Design review of a nanobody against a Micrococcales CSD domain-containing protein

The binder, a nanobody, covers a surface of a CSD domain-containing protein from Micrococcales that is built from strands, a short helix and neighboring loops. It mixes exposed aromatic and aliphatic side chains with charged ones. Every structure and outcome here reflects a computer prediction of the interface, and none comes from an experiment.

Target sequence: MSASDKPPAADLATITTWLPEESHGVATTDTDRHEVWIFFPMLRGGLRTDQLYVGKRVHLTYEPTPDQDGYKWIGIEVTPLPR

Starting nanobody: QVQLQESGGGLVQAGGSLRLSCAASERTVSDYPMGWFRQGPGKEREFAAAIFPGLGRTYYADSVKGRFTISRDNDKNTVYLQMNSLKPDDTAVYYCAAIDLSPRSGSATRVSIWYWGQGTQVTVSS

Predicted structure:
Amino acid sequence: MSASDKPPAADLATITTWLPEESHGVATTDTDRHEVWIFFPMLRGGLRTDQLYVGKRVHLTYEPTPDQDGYKWIGIEVTPLPR
Amino acid sequence: QVQLQESGGGLVQAGGSLRLSCAASERTVSDYPMGWFRQGPGKEREFAAAIFPGLGRTYYADSVKGRFTISRDNDKNTVYLQMNSLKPDDTAVYYCAAIDLSPRSGSATRVSIWYWGQGTQVTVSS
């Protein structure tokens, strides 16, 4: 079976890598410590690339990439934390 | 060693359509996120569209959403960009790109490797 038949996962996450000039990086999720690849077209809710840095907290939805040696978790939407 | 070659550019009237192709070496299309970037006259290179390996999720810049469609054929190791309802502002050199995400983190160190094609010119006349 596959994660493709399930709703995307959602969690709070911390940016653990961010490459500002390339506007992509990695967020690590709270619940299962998944390392999720993110890049700027995934940013929503007014979140801009210049607001991302290592340590920043975000909310994200994400899904597995089903094979390809391994990887990986890939982002769908990255949003600011709700208040 | 990833090698990318774009084709399909040309001159088209506003409102027209064009389909770009990006032939990639070996397993690139099945293994790497791939996409299209463009650089118009006097502008910086900007993102247009991307497709990810596995499930094939796609992403688009707001400026092209609804008009451009990225797709792939893993067997031919080729990515396509179907461009409809073209406008003069779409005039640009279009570059195919692939990203190797295998590298590990290093906060200030580049952890991914970008591969670029040489570009194909698209000119939209009014």
């Amino acid at each position: 079976m596959s994660a493709s038949d399930k709703p995307p996962a959602a969690d709070l996450a911390t940016i653990t890598t961010w490459l500002p000039e390339e506007s992509h990086g990695v967020a690590t999720t709270d619940t299962d410590r998944h390392e999720v690849w993110i890049f700027f077209p995934m940013l929503r809710g007014g979140l801009r690339t210049d607001q991302l840095y290592v340590g920043k907290r975000v909310h994200l939805t994400y899904e597995p990439t089903p094979d390809q040696d391994g990887y990986k978790w890939i982002g769908i939407e990255v949003t600011p934390l709700p208040r | 060693q990833v090698q990318l070659q774009e084709s399909g550019g040309g001159l088209v009237q506003a409102g027209g359509s064009l389909r770009l192709s990006c032939a990639a070496s070996e397993r690139t299309v099945s293994d790497y996120p791939m996409g299209w970037f463009r650089q118009g006259p006097g502008k910086e290179r900007e993102f247009a569209a991307a497709i990810f390996p596995g499930l094939g999720r796609t992403y688009y810049a707001d400026s092209v959403k609804g008009r451009f469609t990225i797709s792939r054929d893993n067997d031919k190791n080729t990515v396509y960009l179907q461009m409809n309802s073209l406008k003069p502002d779409d005039t640009a050199v279009y570059y195919c790109a692939a990203i190797d995400l295998s590298p590990r983190s290093g906060s200030a160190t580049r952890v991914s490797i970008w591969y670029w094609g040489q570009g194909t010119q698209v000119t939209v006349s009014s």

Numbering runs sequentially along each chain, without an antibody scheme. At the start, the binder's framework residue F47 lies against target F39, F40 and P41. CDR2 spans target W37, F39, M42, E63, I74 and I76, while CDR3 reaches target E22, H24 and W37. Each round makes substitutions in the working design, meaning the best binder so far, and is judged against it.

Round 1 tries D31E in CDR1, and the variant should bind about as well as the working design. The aspartate only grazes target Q68, and the longer glutamate grazes P66 as well. Elsewhere, binder W114 loses a hydrogen bond to target E22, while binder K65 is no longer near the like charge of target R44. These changes may offset each other, and D31 stays.

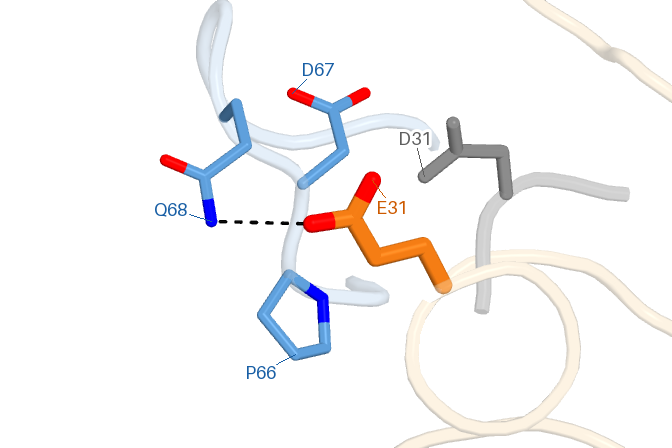
D31E beside target P66, D67 and Q68, with the old side chain gray, the new one orange and target residues blue. In every panel, a dashed line is a polar contact in that particular model; the discussion ignores those that don't recur across predictions.

Round 2 combines L55F/R57K in CDR2 with S107I in CDR3, and the variant is predicted to engage the target less strongly. It has no reliable placement and is dropped. Beforehand, L55 only brushes target E63 and S107 makes no lasting contact, but R57 lies against target E63 and I76 and forms a salt bridge with E63. Lysine keeps the charge without arginine's broad, flat guanidinium group, which makes R57K the likeliest cause, though it is not tested alone.

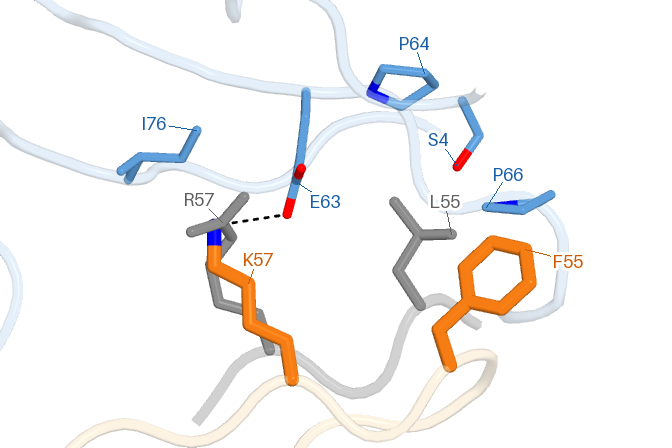
L55F and R57K with target S4, E63, P64, P66 and I76.

Once Y59E/L101R/S112G is introduced in round 3, the predicted interaction stays about level. In CDR2, position 59 trades packing on target F39 and M42 and a hydrogen bond to the G75 backbone for a salt bridge with R44. In CDR3, R101 keeps the leucine's contact with target W37 and adds a hydrogen bond to Q68. G112 replaces the serine's bonds to target E22 and H24 with a backbone bond to H24. The binder also shifts, apparently finding a different fit of similar quality, and the working design stands.

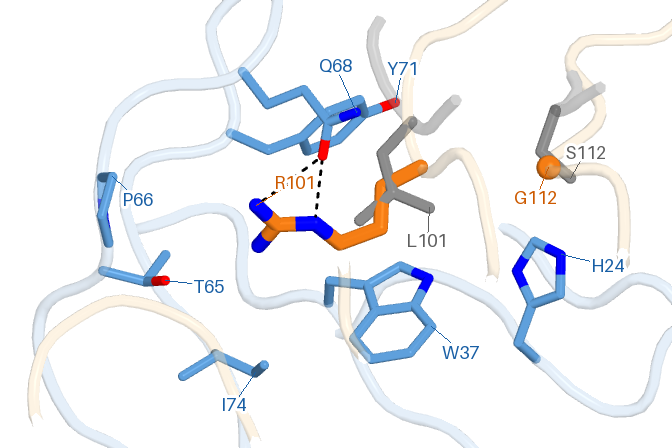
L101R and S112G among target H24, W37, Q68 and nearby residues.

Round 4 tries G54P in CDR2, which should bind more tightly than the working design. The glycine hardly reaches target P66, whereas the proline packs against it. Binder Y59 leaves target F39 and moves its hydrogen bond from the backbone of G75 to that of I76. Proline offers a small nonpolar surface and restricts the loop's backbone, and either property could explain the gain. G54P is carried forward.

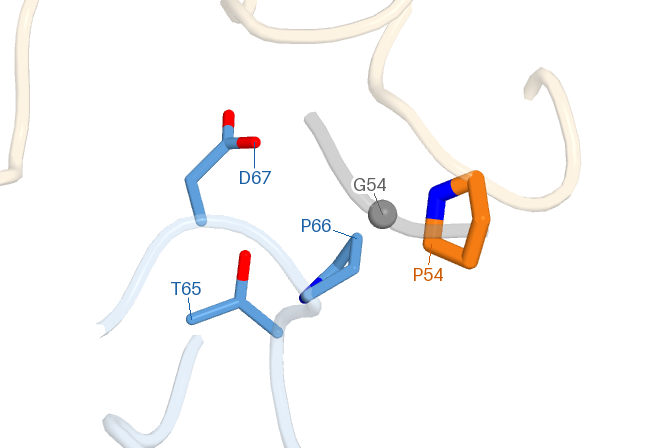
G54P next to target T65, P66 and D67.

The R57K/G106S/S112N variant of round 5 is predicted to engage the target far less strongly. No dependable pose emerges, and it is discarded. G106 in CDR3 has no stable contact to lose, but S112 now hydrogen-bonds to target W37, and R57 still meets E63 and I76. The recurrence of R57K strengthens the suspicion that charge alone is not enough there, although the bulkier asparagine could also be responsible.

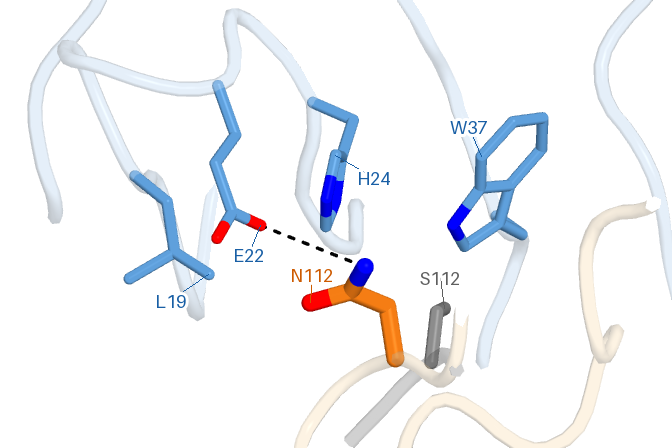
S112N with target L19, E22, H24 and W37.

With F52M/L101V/W114F in round 6, the predicted interaction strengthens greatly. In CDR2, M52 keeps the phenylalanine's contacts with target W37, F39 and M42 but gives up I74. In CDR3, V101 stays on target W37 and adds K72, while F114 packs against H24 without the tryptophan's hydrogen bond. Binder P33 and A50 gain contact with target W37 and F39 respectively, and binder P54 leaves target P66. All three new side chains are smaller and nonpolar, so they may let the binder settle more snugly on the aromatic patch. The credit cannot be divided, and all three are kept.

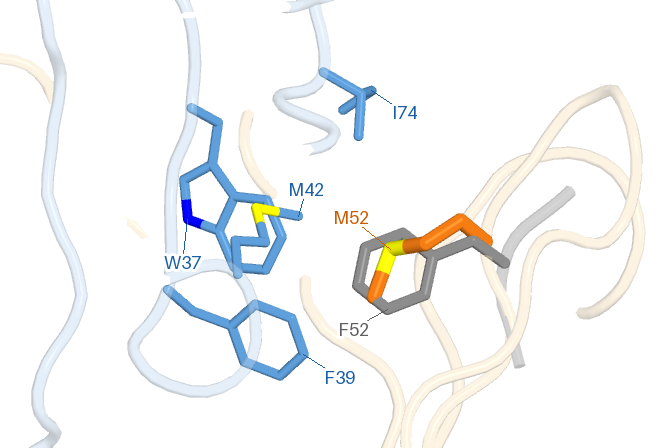
F52M against target W37, F39, M42 and I74.

Round 7 tries P33Y/R57Y/V101M, which should bind much less tightly. The variant cannot be placed with confidence and is set aside. In the working design, P33 in CDR1 rests on target W37 and I74, and V101 on W37 and K72. Larger residues might crowd that area, while tyrosine at 57 cannot form the salt bridge to target E63. Any of these could contribute.

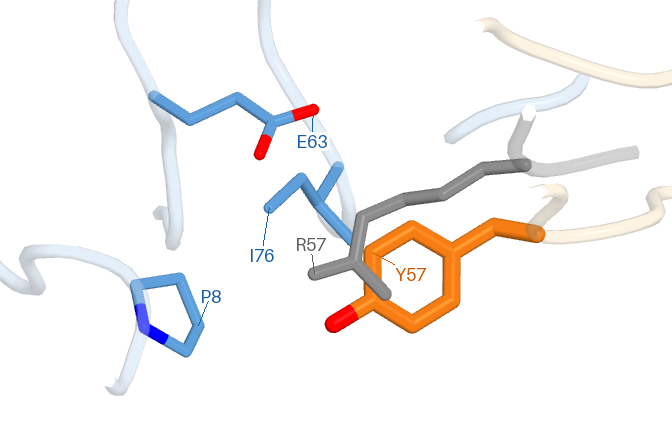
R57Y near target P8, E63 and I76.

In round 8, M52D/R57F is predicted to engage the target far more weakly. Again there is no trustworthy pose, and neither substitution is kept. Aspartate puts a charge where methionine lies against target W37, F39 and M42, which is probably costly in such nonpolar surroundings. Phenylalanine at 57 could in principle pack on target I76, but it offers no charge to E63.

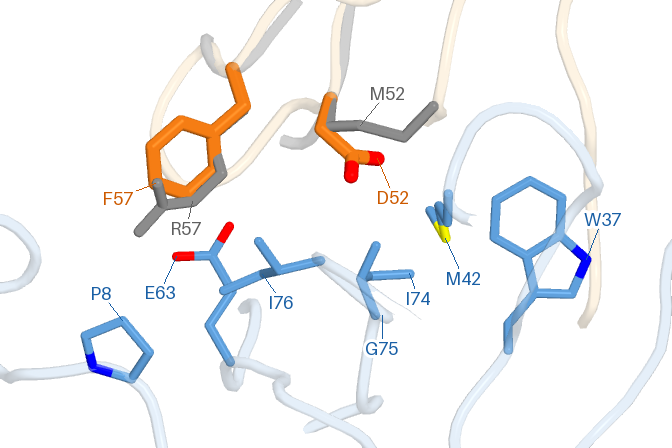
M52D and R57F overlaid on the working design's pose, with target W37, M42, E63, I76 and their neighbors.

Once S102N is introduced into CDR3 in round 9, the predicted interaction is essentially unaltered. The serine skims target K72, and the asparagine packs against it. Extra contact with a flexible lysine seems to be worth little, and S102 remains.

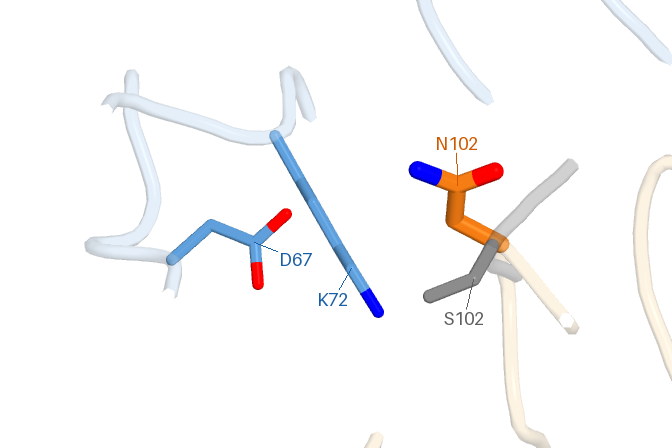
S102N beside target D67 and K72.

Round 10 tries Y59W, which should bind far less tightly. The tyrosine packs on target P41 and M42 and hydrogen-bonds to the I76 backbone. Tryptophan extends the packing to target F39 and I76 but loses that bond, and binder R57 stops packing on target E63. The missing hydroxyl and the disturbance of R57 by a bulkier neighbor plausibly outweigh the added surface. Since glutamate was tolerated here in the shifted pose of round 3, the hydroxyl may matter only in the present arrangement. Y59 is retained.

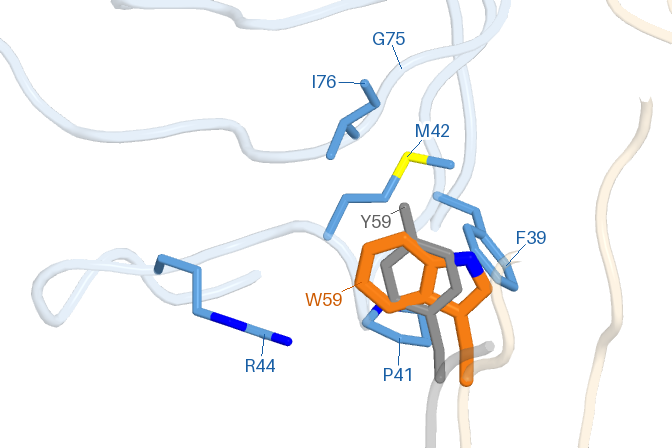
Y59W with target F39, P41, M42, R44, G75 and I76.

The D31R/F114Y variant of round 11 is predicted to engage the target about as strongly as the working design. Where D31 is just within reach of target K72, R31 bonds to it through its backbone. Y114 keeps the ring contact with target H24 and adds a hydrogen bond, and binder S112 also packs on H24. The new bonds may only repay the cost of displacing water, and neither substitution is adopted.

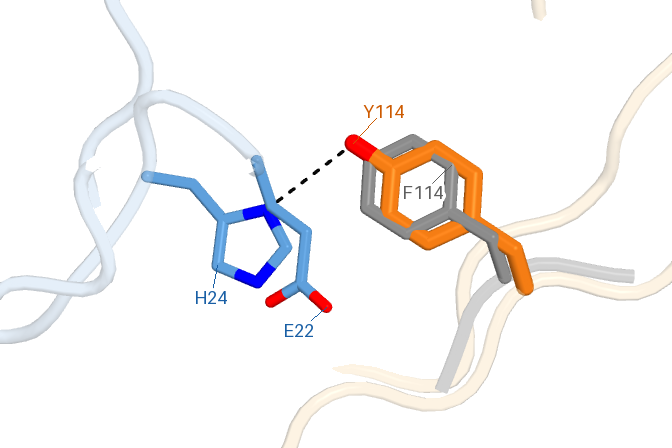
F114Y beside target E22 and H24.

With I99L in CDR3 in round 12, the predicted interaction weakens. Leucine keeps the isoleucine's contact with target W37 and adds F39, but the whole binder moves. Binder F47 and A50 come off target F39, and binder M52 leaves W37. New contacts with target F40, P41 and E63 apparently do not compensate. The two side chains are isomers, so branching shape probably matters here, and I99 stays.

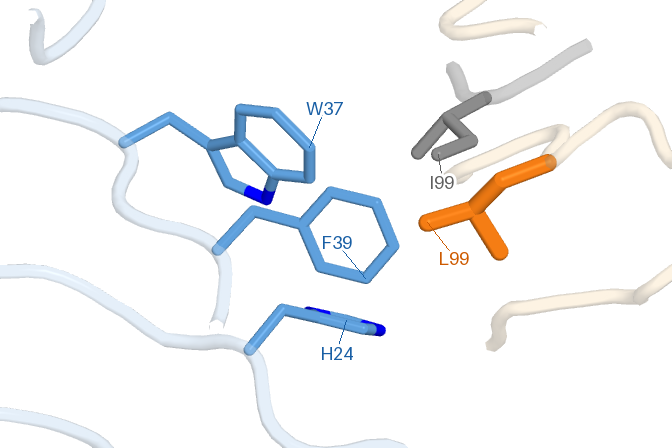
I99L among target H24, W37 and F39.

Round 13 tries L55R/V101L, which should bind more tightly. L55 only packs on target S4, whereas arginine also hydrogen-bonds to the backbone of S4 and K6 and forms a salt bridge with E63. Its length and several hydrogen-bond donors suit this polar corner. The restored L101 keeps the valine's contacts with target W37 and K72, reaches I74, and bonds to K72 through its backbone. Either substitution could supply the gain, and both join the working design.

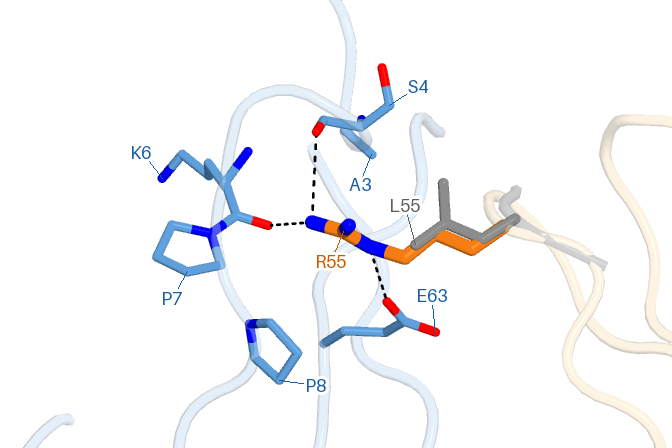
L55R with target A3, S4, K6, P7, P8 and E63.

In round 14, R55L/L101M/V111H is predicted to engage the target about equally well. L55 loses the arginine's bonds and merely brushes target E63, while M101 reproduces the leucine's contacts. In CDR3, V111 packs on target T17 and V26, but H111 only skims L19. Binder M52 gains target I74, and some packing on F39 and T65 is lost. The contacts do not explain the tie, which cautions against treating R55 or V111 as essential. The working design is unchanged.

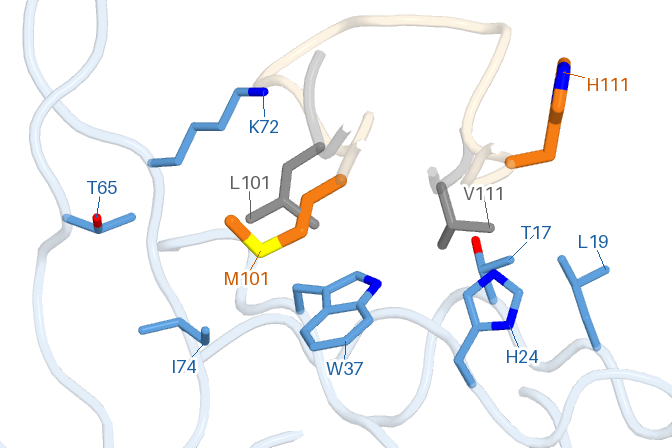
L101M and V111H with target T17, L19, W37, K72, I74 and nearby residues.

Once P33N/Y59E/F114Y is introduced in round 15, the predicted interaction weakens sharply. The variant has no credible pose and is dropped. It replaces the proline on target W37 with a polar residue and removes the tyrosine that covers target F39, P41 and M42 and bonds to I76. F114Y, at target H24, was tolerated in round 11, as was Y59E in an earlier background. Suspicion therefore falls on P33N, or on Y59E in this newer setting.

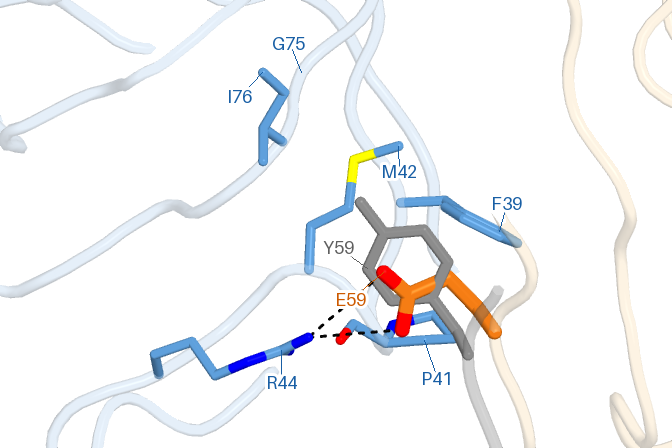
Y59E with target F39, P41, M42, R44, G75 and I76.

Round 16 tries S112A, which should bind about as well as the working design. The serine's hydrogen bond to target H24 gives way to faint contact with H24 and W37. That bond appears dispensable, but alanine brings no advantage and S112 stays.

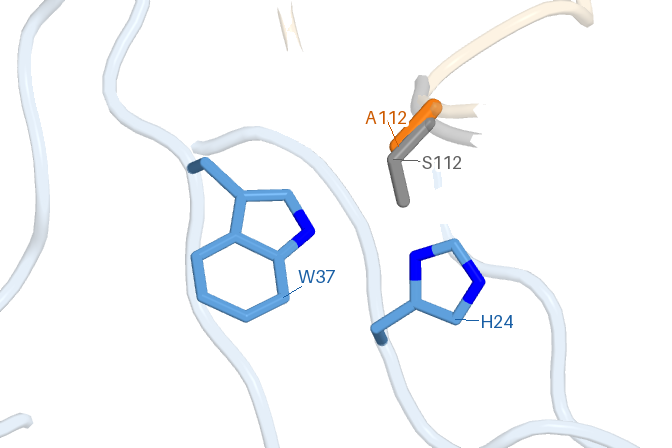
S112A beside target H24 and W37.

The R55G/V111G variant of round 17 is predicted to engage the target less strongly. Neither glycine holds a contact, so the links from 55 to target S4, K6 and E63 and from 111 to T17 and V26 disappear. Binder P53 also comes off target T65, and binder R57 stops packing on E63. Because round 14 tolerates other side chains at both positions, the loss may reflect looser loops as well as missing contacts. The variant is not kept.

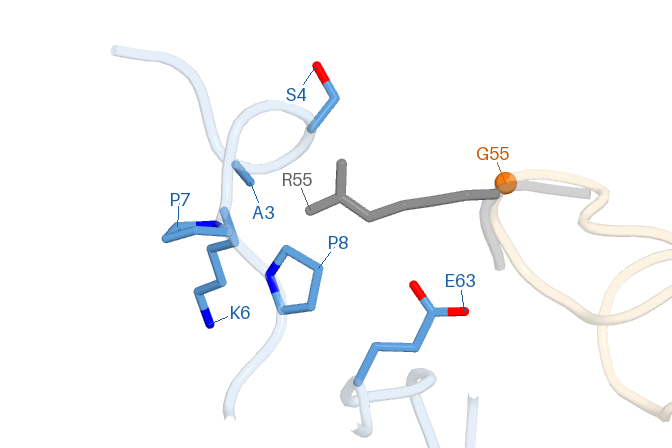
R55G with target A3, S4, K6, P7, P8 and E63.

The best design overall is the one from round 13, which carries F52M/G54P/L55R/W114F, with position 101 back at its original leucine. It has a confidently modelled interface and is predicted to bind far more tightly than the starting nanobody.

Final nanobody: QVQLQESGGGLVQAGGSLRLSCAASERTVSDYPMGWFRQGPGKEREFAAAIMPPRGRTYYADSVKGRFTISRDNDKNTVYLQMNSLKPDDTAVYYCAAIDLSPRSGSATRVSIFYWGQGTQVTVSS

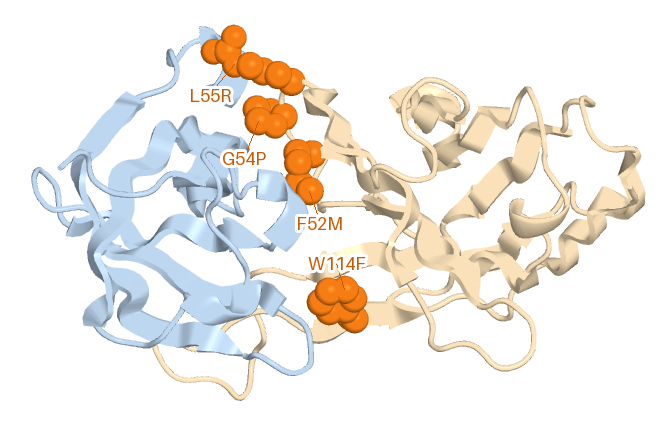
The final complex, with the target pale blue, the binder pale orange and side chains that differ from the start as orange spheres.

For this target, the predictions favor closely fitted nonpolar cover over W37 and F39. Binder P33, M52, I99 and L101 gather around target W37, while F47, A50, M52 and Y59 cover F39. Position 99 prefers isoleucine to leucine, whereas 101 accepts leucine, methionine or valine. In CDR2, they favor proline at 54, tyrosine at 59 for its bond to the target I76 backbone, and arginine at 57 against target E63 and I76. Every variant lacking R57 fares worse, although each has other substitutions too. Arginine at 55 fits the corner by target S4 and E63 but appears replaceable, and phenylalanine or tyrosine at 114 suits target H24.

The predictions argue against tryptophan at 59 and, less certainly, against a charge at 52, replacing P33, or glycine at both 55 and 111. Changes at 31, 102 and 112 offer little, and an added contact is a poor bargain when it unsettles the binder's fit on target W37, F39 or E63.